# Nanobody mutants against a lamiid adaptin-like protein

The target is a clathrin/coatomer adaptor adaptin-like N-terminal domain-containing protein from lamiids.

Target sequence, possibly a single domain: MSANEGTNDVKLATTRALYNALGFAQAKFSNDMERDYIMRVVCEATLSPDVKIRQAAFECLVMISSTYYEKLAPYI

Starting nanobody, numbered sequentially along the chain: QVQLVEYGGGSVQAGGYLRLSCVASGSGFFAFYSGWYRQAPGKERELVASIFSEDNINYADSVKGRFTISRDNAKNTVYLQMNSLKPEDTAVYYCAAIVFGRGFGAYWGQGTQVTVSS

All structures and shifts in binding described here are computed predictions, not measurements.

## Phe100Leu + Gly105Phe

The predicted effect of Phe100Leu + Gly105Phe on binding, judged against the parent sequence, is a reduction. Both changes lie in the binder's CDR3. Phe100 rests against target Leu61, Ser65, Tyr69 and Leu72, while Gly105 grazes target Phe58. Neither replacement finds a stable partner, and binder Ile98 loses target Leu61. Leucine may be too small, or phenylalanine too bulky for a glycine site, but this mutant cannot separate the two.

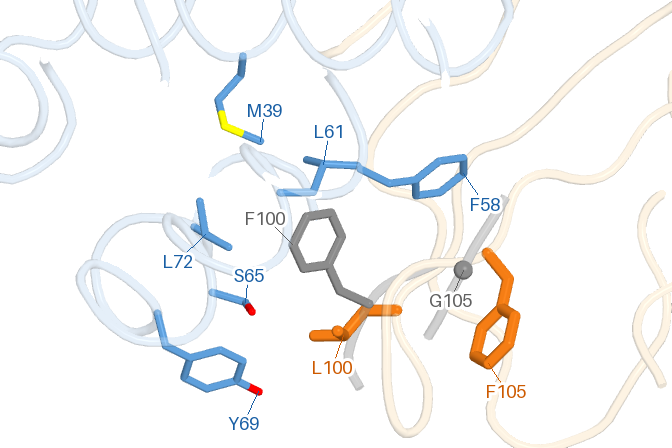
Phe100Leu + Gly105Phe near target Phe58, Leu61, Ser65, Tyr69 and Leu72, with old side chains gray, new ones orange and target residues blue. Only one of the repeated predictions is pictured each time, with dashes for its possible hydrogen bonds; the description keeps to bonds found in a majority of the models.

## Asn58Pro + Ile98Thr

With Asn58Pro + Ile98Thr, binding to the target drops, per the model. In CDR2, proline gives up the hydrogen bond from Asn58 to target Glu44 and leans on target Arg40. In CDR3, Ile98 covers target Cys43, Thr46, Leu47 and Leu61. Threonine hydrogen-bonds to Thr46 and the Cys43 backbone but reaches neither leucine. The new bonds may not repay the lost hydrophobic packing, though the proline could also contribute.

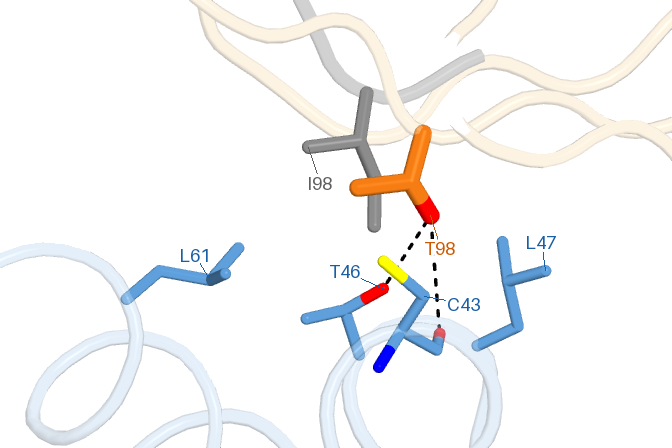
Ile98Thr beside target Cys43, Thr46, Leu47 and Leu61.

## Phe30Ser

It would seem that Phe30Ser leaves predicted affinity about where it was. The CDR1 ring lies against Ile76, in a loop at the end of the target chain, which serine only brushes. Elsewhere, binder Tyr33 and Asn58 lose target Glu44, while the binder's own Glu44 gains a hydrogen bond to target Asn4. The ring's contact appears dispensable, and the parent sequence stays.

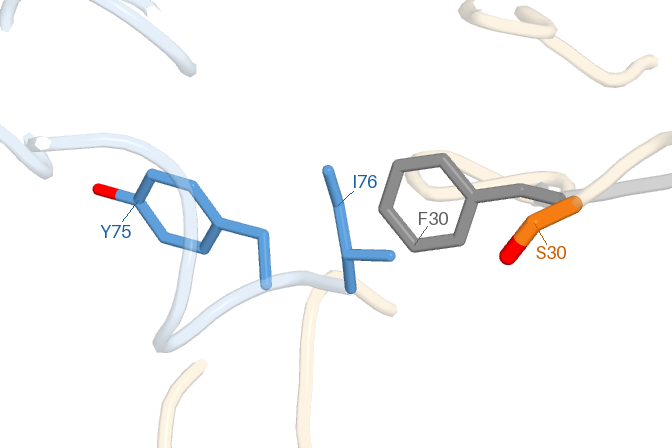
Phe30Ser near target Tyr75 and Ile76.

## Ile98Asn + Ala106Ser

Once Ile98Asn + Ala106Ser is made in CDR3, the binder is expected to grip the target more loosely than the parent sequence does. Asn98 keeps target Cys43 and hydrogen-bonds to Thr46, but loses Leu47 and Leu61. Ser106 also bonds to Thr46, which alanine only skimmed. Again polar bonds seem a poor exchange for covering the target's leucines, although neither change is tested alone.

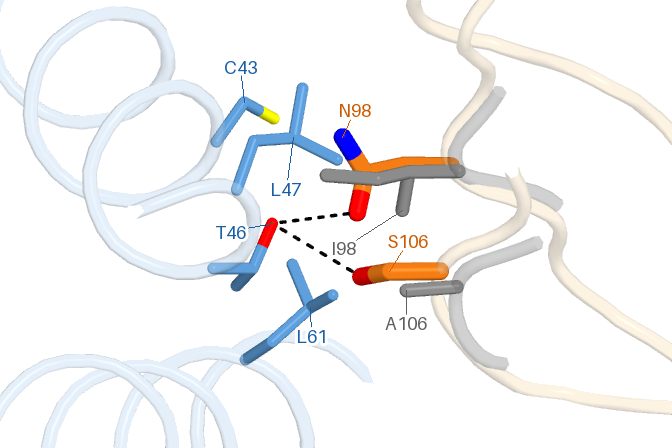
Ile98Asn + Ala106Ser beside target Cys43, Thr46, Leu47 and Leu61.

## Ile98Val

For Ile98Val, the computed effect on binding is a reduction. Valine keeps this CDR3 site hydrophobic but is one carbon shorter, retaining target Cys43 and Leu47 while missing Thr46 and Leu61. Binder Asn56 and Asn58 also lose their hydrogen bonds to target Asp36 and Glu44. Every replacement so far at position 98 falls short of Leu61, suggesting that reach matters as well as hydrophobicity.

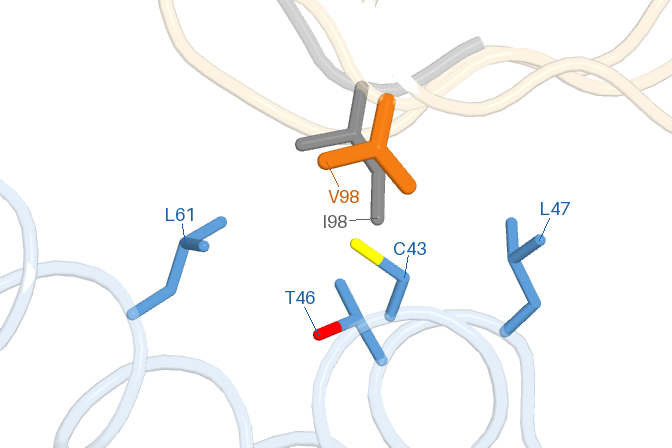
Ile98Val beside target Cys43, Thr46, Leu47 and Leu61.

## Ser53Gly

With Ser53Gly, modelled binding rises. Serine and glycine alike make only glancing contact with target Tyr75, so the contacts do not explain the gain. Glycine permits backbone angles that other residues disfavor and might let CDR2 settle more comfortably. Ser53Gly joins the parent sequence.

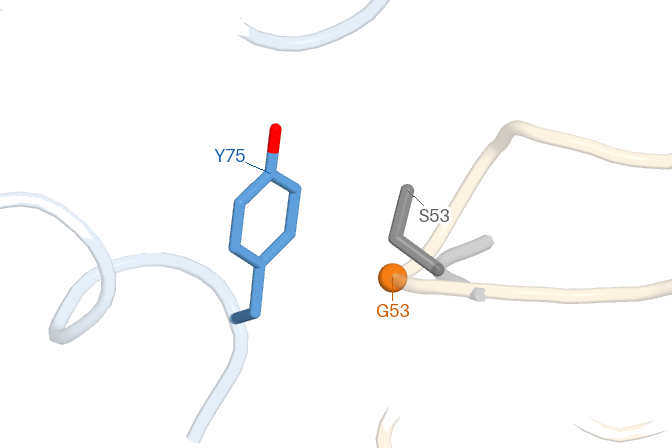
Ser53Gly next to target Tyr75.

## Phe104Tyr

Phe104Tyr would seem to leave predicted affinity lower than that of the new parent sequence. In CDR3, Phe104 lies across Phe58, Leu61, Val62 and Ser65 of a target helix. Tyrosine keeps only Phe58 and Leu61, and binder Phe100 loses a contact it now has with target Met39. In this pose the added hydroxyl finds no hydrogen-bond partner on the target and may displace the ring.

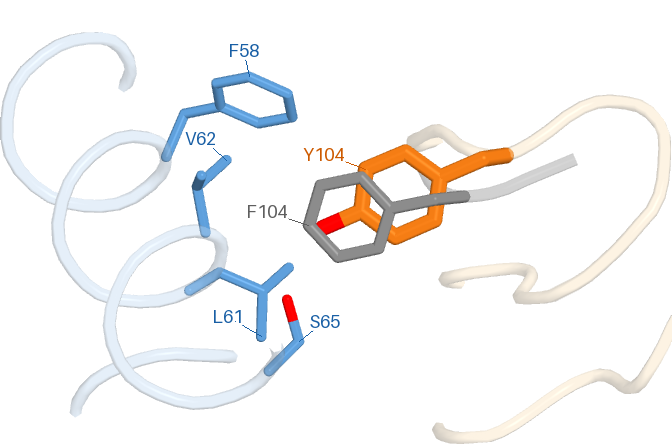
Phe104Tyr against target Phe58, Leu61, Val62 and Ser65.

## Phe100Ser

Once Phe100Ser is made, the binder is predicted to hold the target far more loosely than the parent sequence does. The CDR3 ring spans target Met39, Leu61, Ser65, Tyr69 and Leu72, and small, polar serine keeps none of them. Binder Ile98 also slips from target Thr46 and Leu61, and binder Phe32 from Met39. Since leucine likewise finds no hold here, a large ring appears to anchor the loop and support its neighbors.

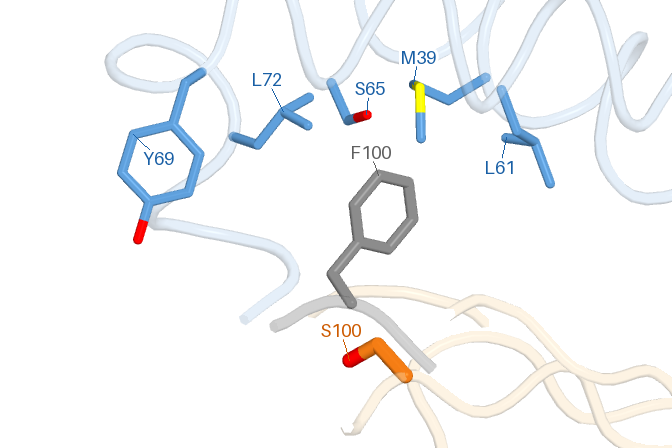
Phe100Ser with target Met39, Leu61, Ser65, Tyr69 and Leu72.

## Gly101Asn

Against the parent sequence, the modelled effect of Gly101Asn is a reduction in binding. The CDR3 glycine just grazes target Tyr69, and asparagine makes no lasting contact. The losses fall nearby: binder Ile98 and Phe100 both leave target Leu61, and Phe100 also leaves Met39. Glycine may allow the loop shape that seats these side chains.

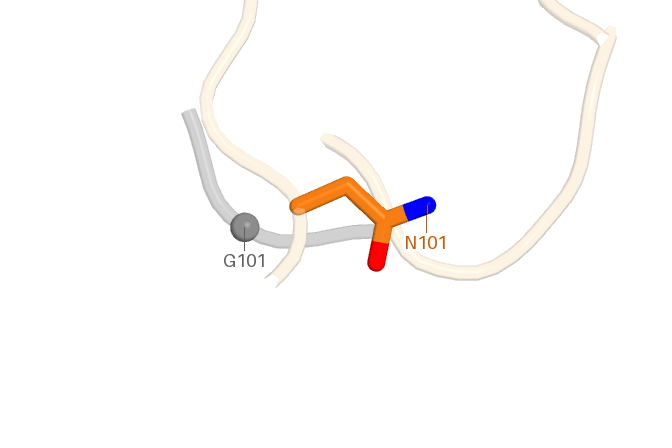
Gly101Asn, with the old binder laid onto the new pose and no target residue close enough to draw.

## Phe32Ile + Phe52Leu

With Phe32Ile + Phe52Leu, binding rises in the model. In CDR1, Ile32 keeps target Tyr75 but gives up the old ring's contacts with Met39 and Cys43. In CDR2, Leu52 covers target Asp36, Met39, Arg40 and Tyr75, just as phenylalanine did. Binder Phe100 loses target Met39 and Tyr69, but target Arg40 gains hydrogen bonds from binder Ser50 and from the side chain and backbone of Asn56.

The smaller hydrophobic residues may let CDR2 close around the arginine. Neither change can be credited alone, and both enter the parent sequence.

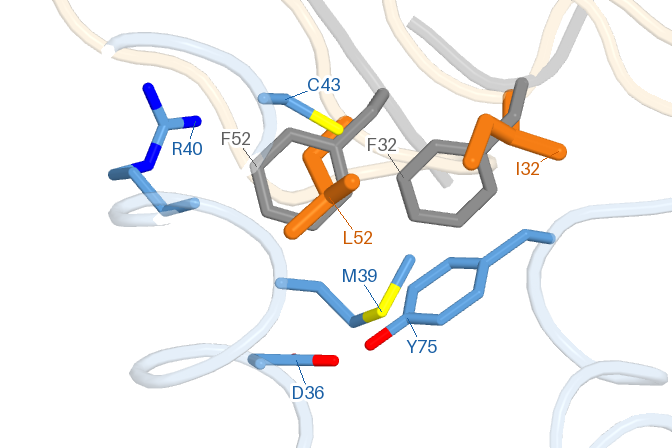
Phe32Ile + Phe52Leu with target Asp36, Met39, Arg40, Cys43 and Tyr75.

## Tyr33Ile + Asn58Ser

It would seem that Tyr33Ile + Asn58Ser lowers predicted affinity relative to the updated parent sequence. Tyr33 in CDR1 stretches over target Cys43, Glu44 and Leu47, whereas isoleucine reaches only Cys43. Asn58 in CDR2 now rests on target Arg40, which serine hardly meets. Both changes uncover part of the same target helix, and either could account for the loss.

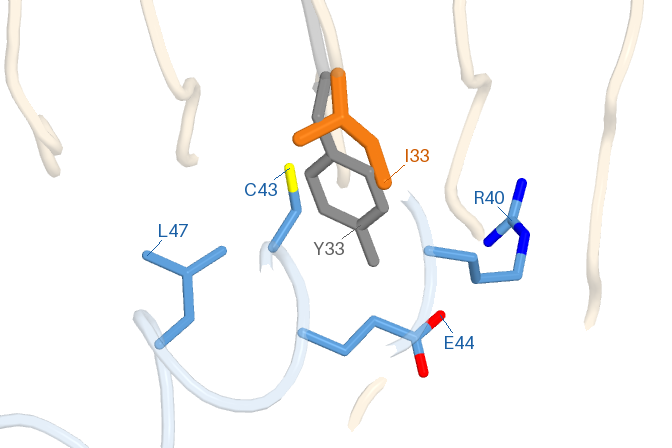
Tyr33Ile with target Arg40, Cys43, Glu44 and Leu47.

## Ser50Arg + Phe104Tyr

Once Ser50Arg + Phe104Tyr is made, the binder is expected to grip the target far more loosely than the parent sequence does. The mutant has no reliable pose, so its contacts cannot be read. In the parent sequence, Ser50 in CDR2 hydrogen-bonds to target Arg40, and Phe104 in CDR3 covers the helix around target Leu61. A long, positive side chain facing Arg40 could bring crowding and repulsion, but that is an inference, and the tyrosine may share responsibility.

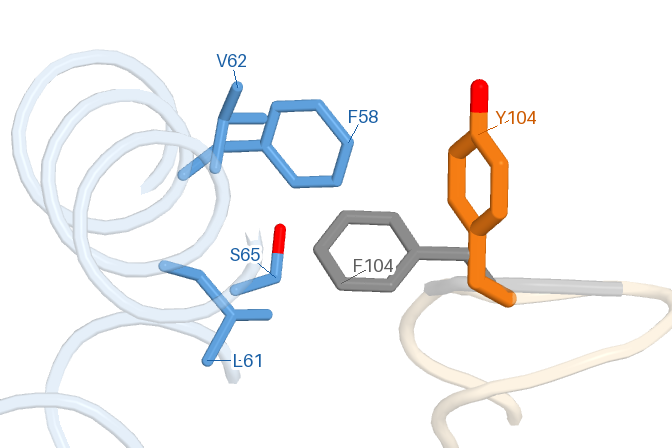
Phe104Tyr with target Phe58, Leu61, Val62 and Ser65, the mutant laid onto the earlier design's pose.

## Phe30Ser + Glu54Ser

The predicted effect of Phe30Ser + Glu54Ser on binding is neutral. Serine in CDR1 again loosens the contact with target Ile76, and serine in CDR2 drops the faint touch of Glu54 on target Pro74. Binder Phe100 picks up target Met39, Ile64 and Tyr69, with no net benefit. Both changed positions look peripheral, and the parent sequence is retained.

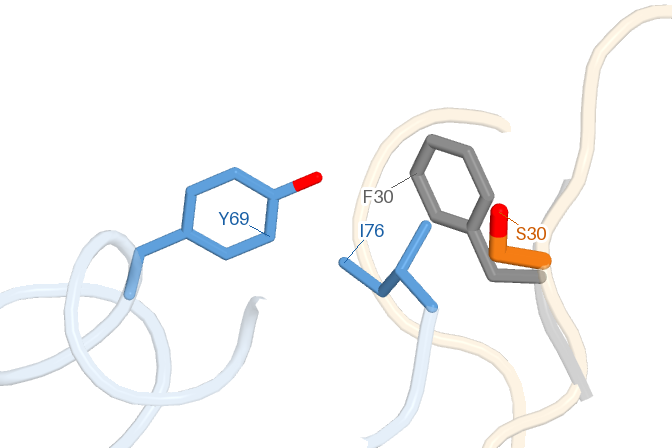
Phe30Ser near target Tyr69 and Ile76.

## Phe104Met + Ala106Asn

With Phe104Met + Ala106Asn, both in CDR3, computed binding drops. Methionine keeps target Leu61, Val62 and Ser65 but loses the aromatic contact with Phe58. Asn106 presses on target Thr46 and Leu47, which alanine only skimmed, while binder Ile98 loses target Leu61 and binder Asn58 loses Arg40. A flexible chain may substitute poorly for the ring, or the larger residue at 106 may shift the loop.

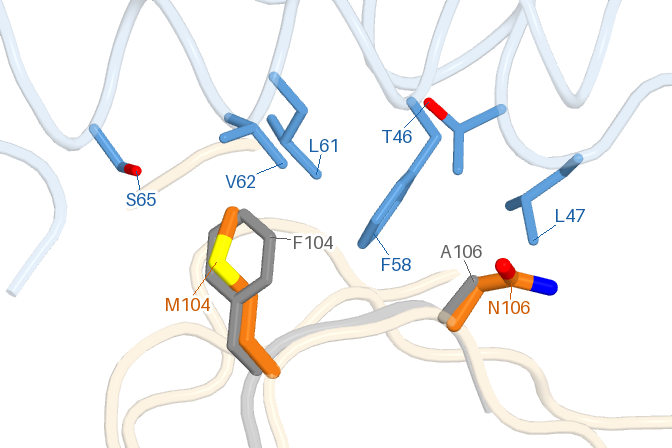
Phe104Met + Ala106Asn with target Thr46, Leu47, Phe58, Leu61, Val62 and Ser65.

## Gly105Thr

Gly105Thr appears to leave modelled affinity lower. Threonine loses the CDR3 glycine's light touch on target Phe58. Binder Phe100 gains target Tyr69 and Ile76, but both it and Ile98 leave Leu61, and the backbone of binder Asn56 loses its bond to target Arg40. Like phenylalanine earlier, threonine finds no partner here, so a side chain at 105 may mainly distort the loop.

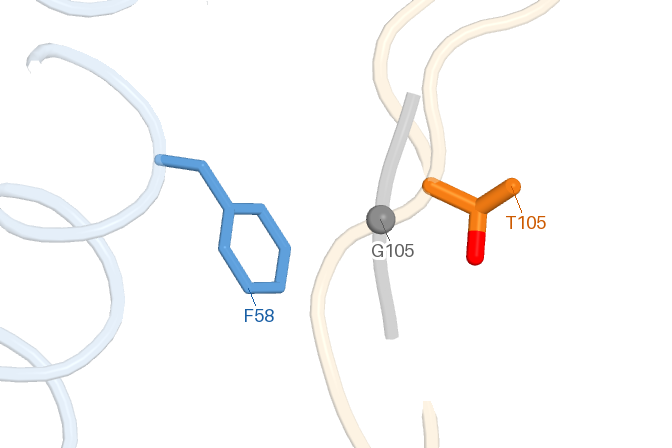
Gly105Thr near target Phe58.

## Phe104Tyr with Ile32 and Leu52 in place

Once Phe104Tyr is made in the current parent sequence, the binder is predicted to grip the target about as tightly as before. This time the CDR3 ring keeps target Phe58, Leu61, Val62 and Ser65, and tyrosine adds hydrogen bonds to Ser65 and the backbone of Leu61 and Val62. Meanwhile, binder Ser50 and Asn56 lose their bonds to target Arg40, perhaps cancelling the gain. The cost of tyrosine seems to depend on the surrounding sequence, and Phe104 stays.

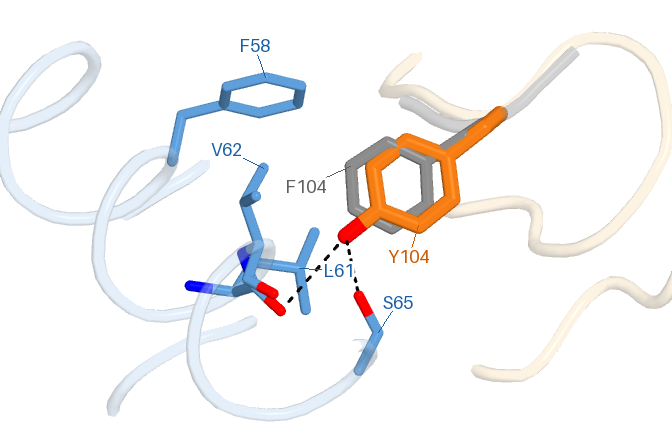
Phe104Tyr against target Phe58, Leu61, Val62 and Ser65.

## Glu54Ser

Judged against the parent sequence, the computed effect of Glu54Ser on binding is neutral. The CDR2 glutamate only brushes target Pro74, and serine makes no consistent contact. Neither the charge nor the length seems to matter much here, and the change is not carried forward.

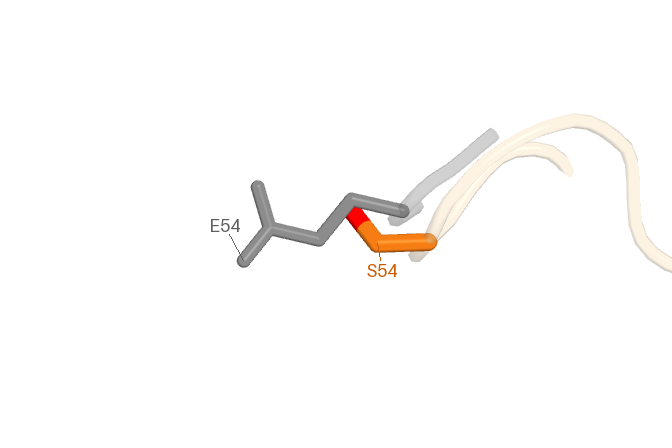
Glu54Ser, with no target residue close enough to draw.

## The resulting design

The best design carries Phe32Ile + Phe52Leu + Ser53Gly. It is predicted to bind far better than the starting nanobody, and its interface is modelled with confidence.

Final sequence: QVQLVEYGGGSVQAGGYLRLSCVASGSGFFAIYSGWYRQAPGKERELVASILGEDNINYADSVKGRFTISRDNAKNTVYLQMNSLKPEDTAVYYCAAIVFGRGFGAYWGQGTQVTVSS

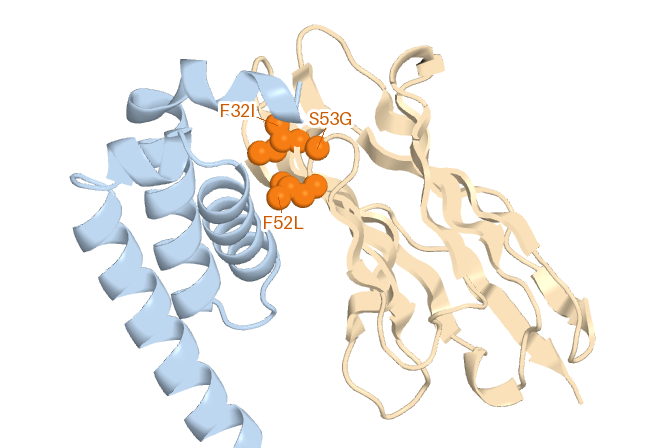
The whole final complex, with the target pale blue, the binder pale orange and the side chains that differ from the start as orange spheres.

## What this target wants from a binder

The predictions favor a hydrophobic CDR3 centered on target Leu61. Binder position 98 suits isoleucine, long enough to bridge from target Cys43 and Leu47 to Leu61. Position 100 calls for a large ring reaching target Leu61, Ser65 and Leu72. Position 104 suits an aromatic residue over target Phe58 and Val62, with phenylalanine the safest. Glycines at 101 and 105 probably keep these side chains seated: every mutant that loses the Ile98 contact with Leu61 fares worse.

Around target Arg40, the predictions favor binder Ser50 and Asn56 as hydrogen-bond partners, with Asn56 also bonding to target Asp36. That arrangement comes with the aliphatic pair Ile32 and Leu52 against target Tyr75, alongside Gly53. Binder Tyr33 is worth keeping across target Cys43, Glu44 and Leu47. Binder Tyr37, Ala96 and Trp108 also surround Leu47, though none is varied here. Positions 30 and 54 accept serine with little predicted effect.

The predictions argue against shorter or polar residues at 98 and 100, against side chains at 101 and 105, and, less certainly, against arginine at 50 facing target Arg40. Extra hydrogen bonds bring no predicted gain when hydrophobic packing or the bonds to Arg40 are lost along the way.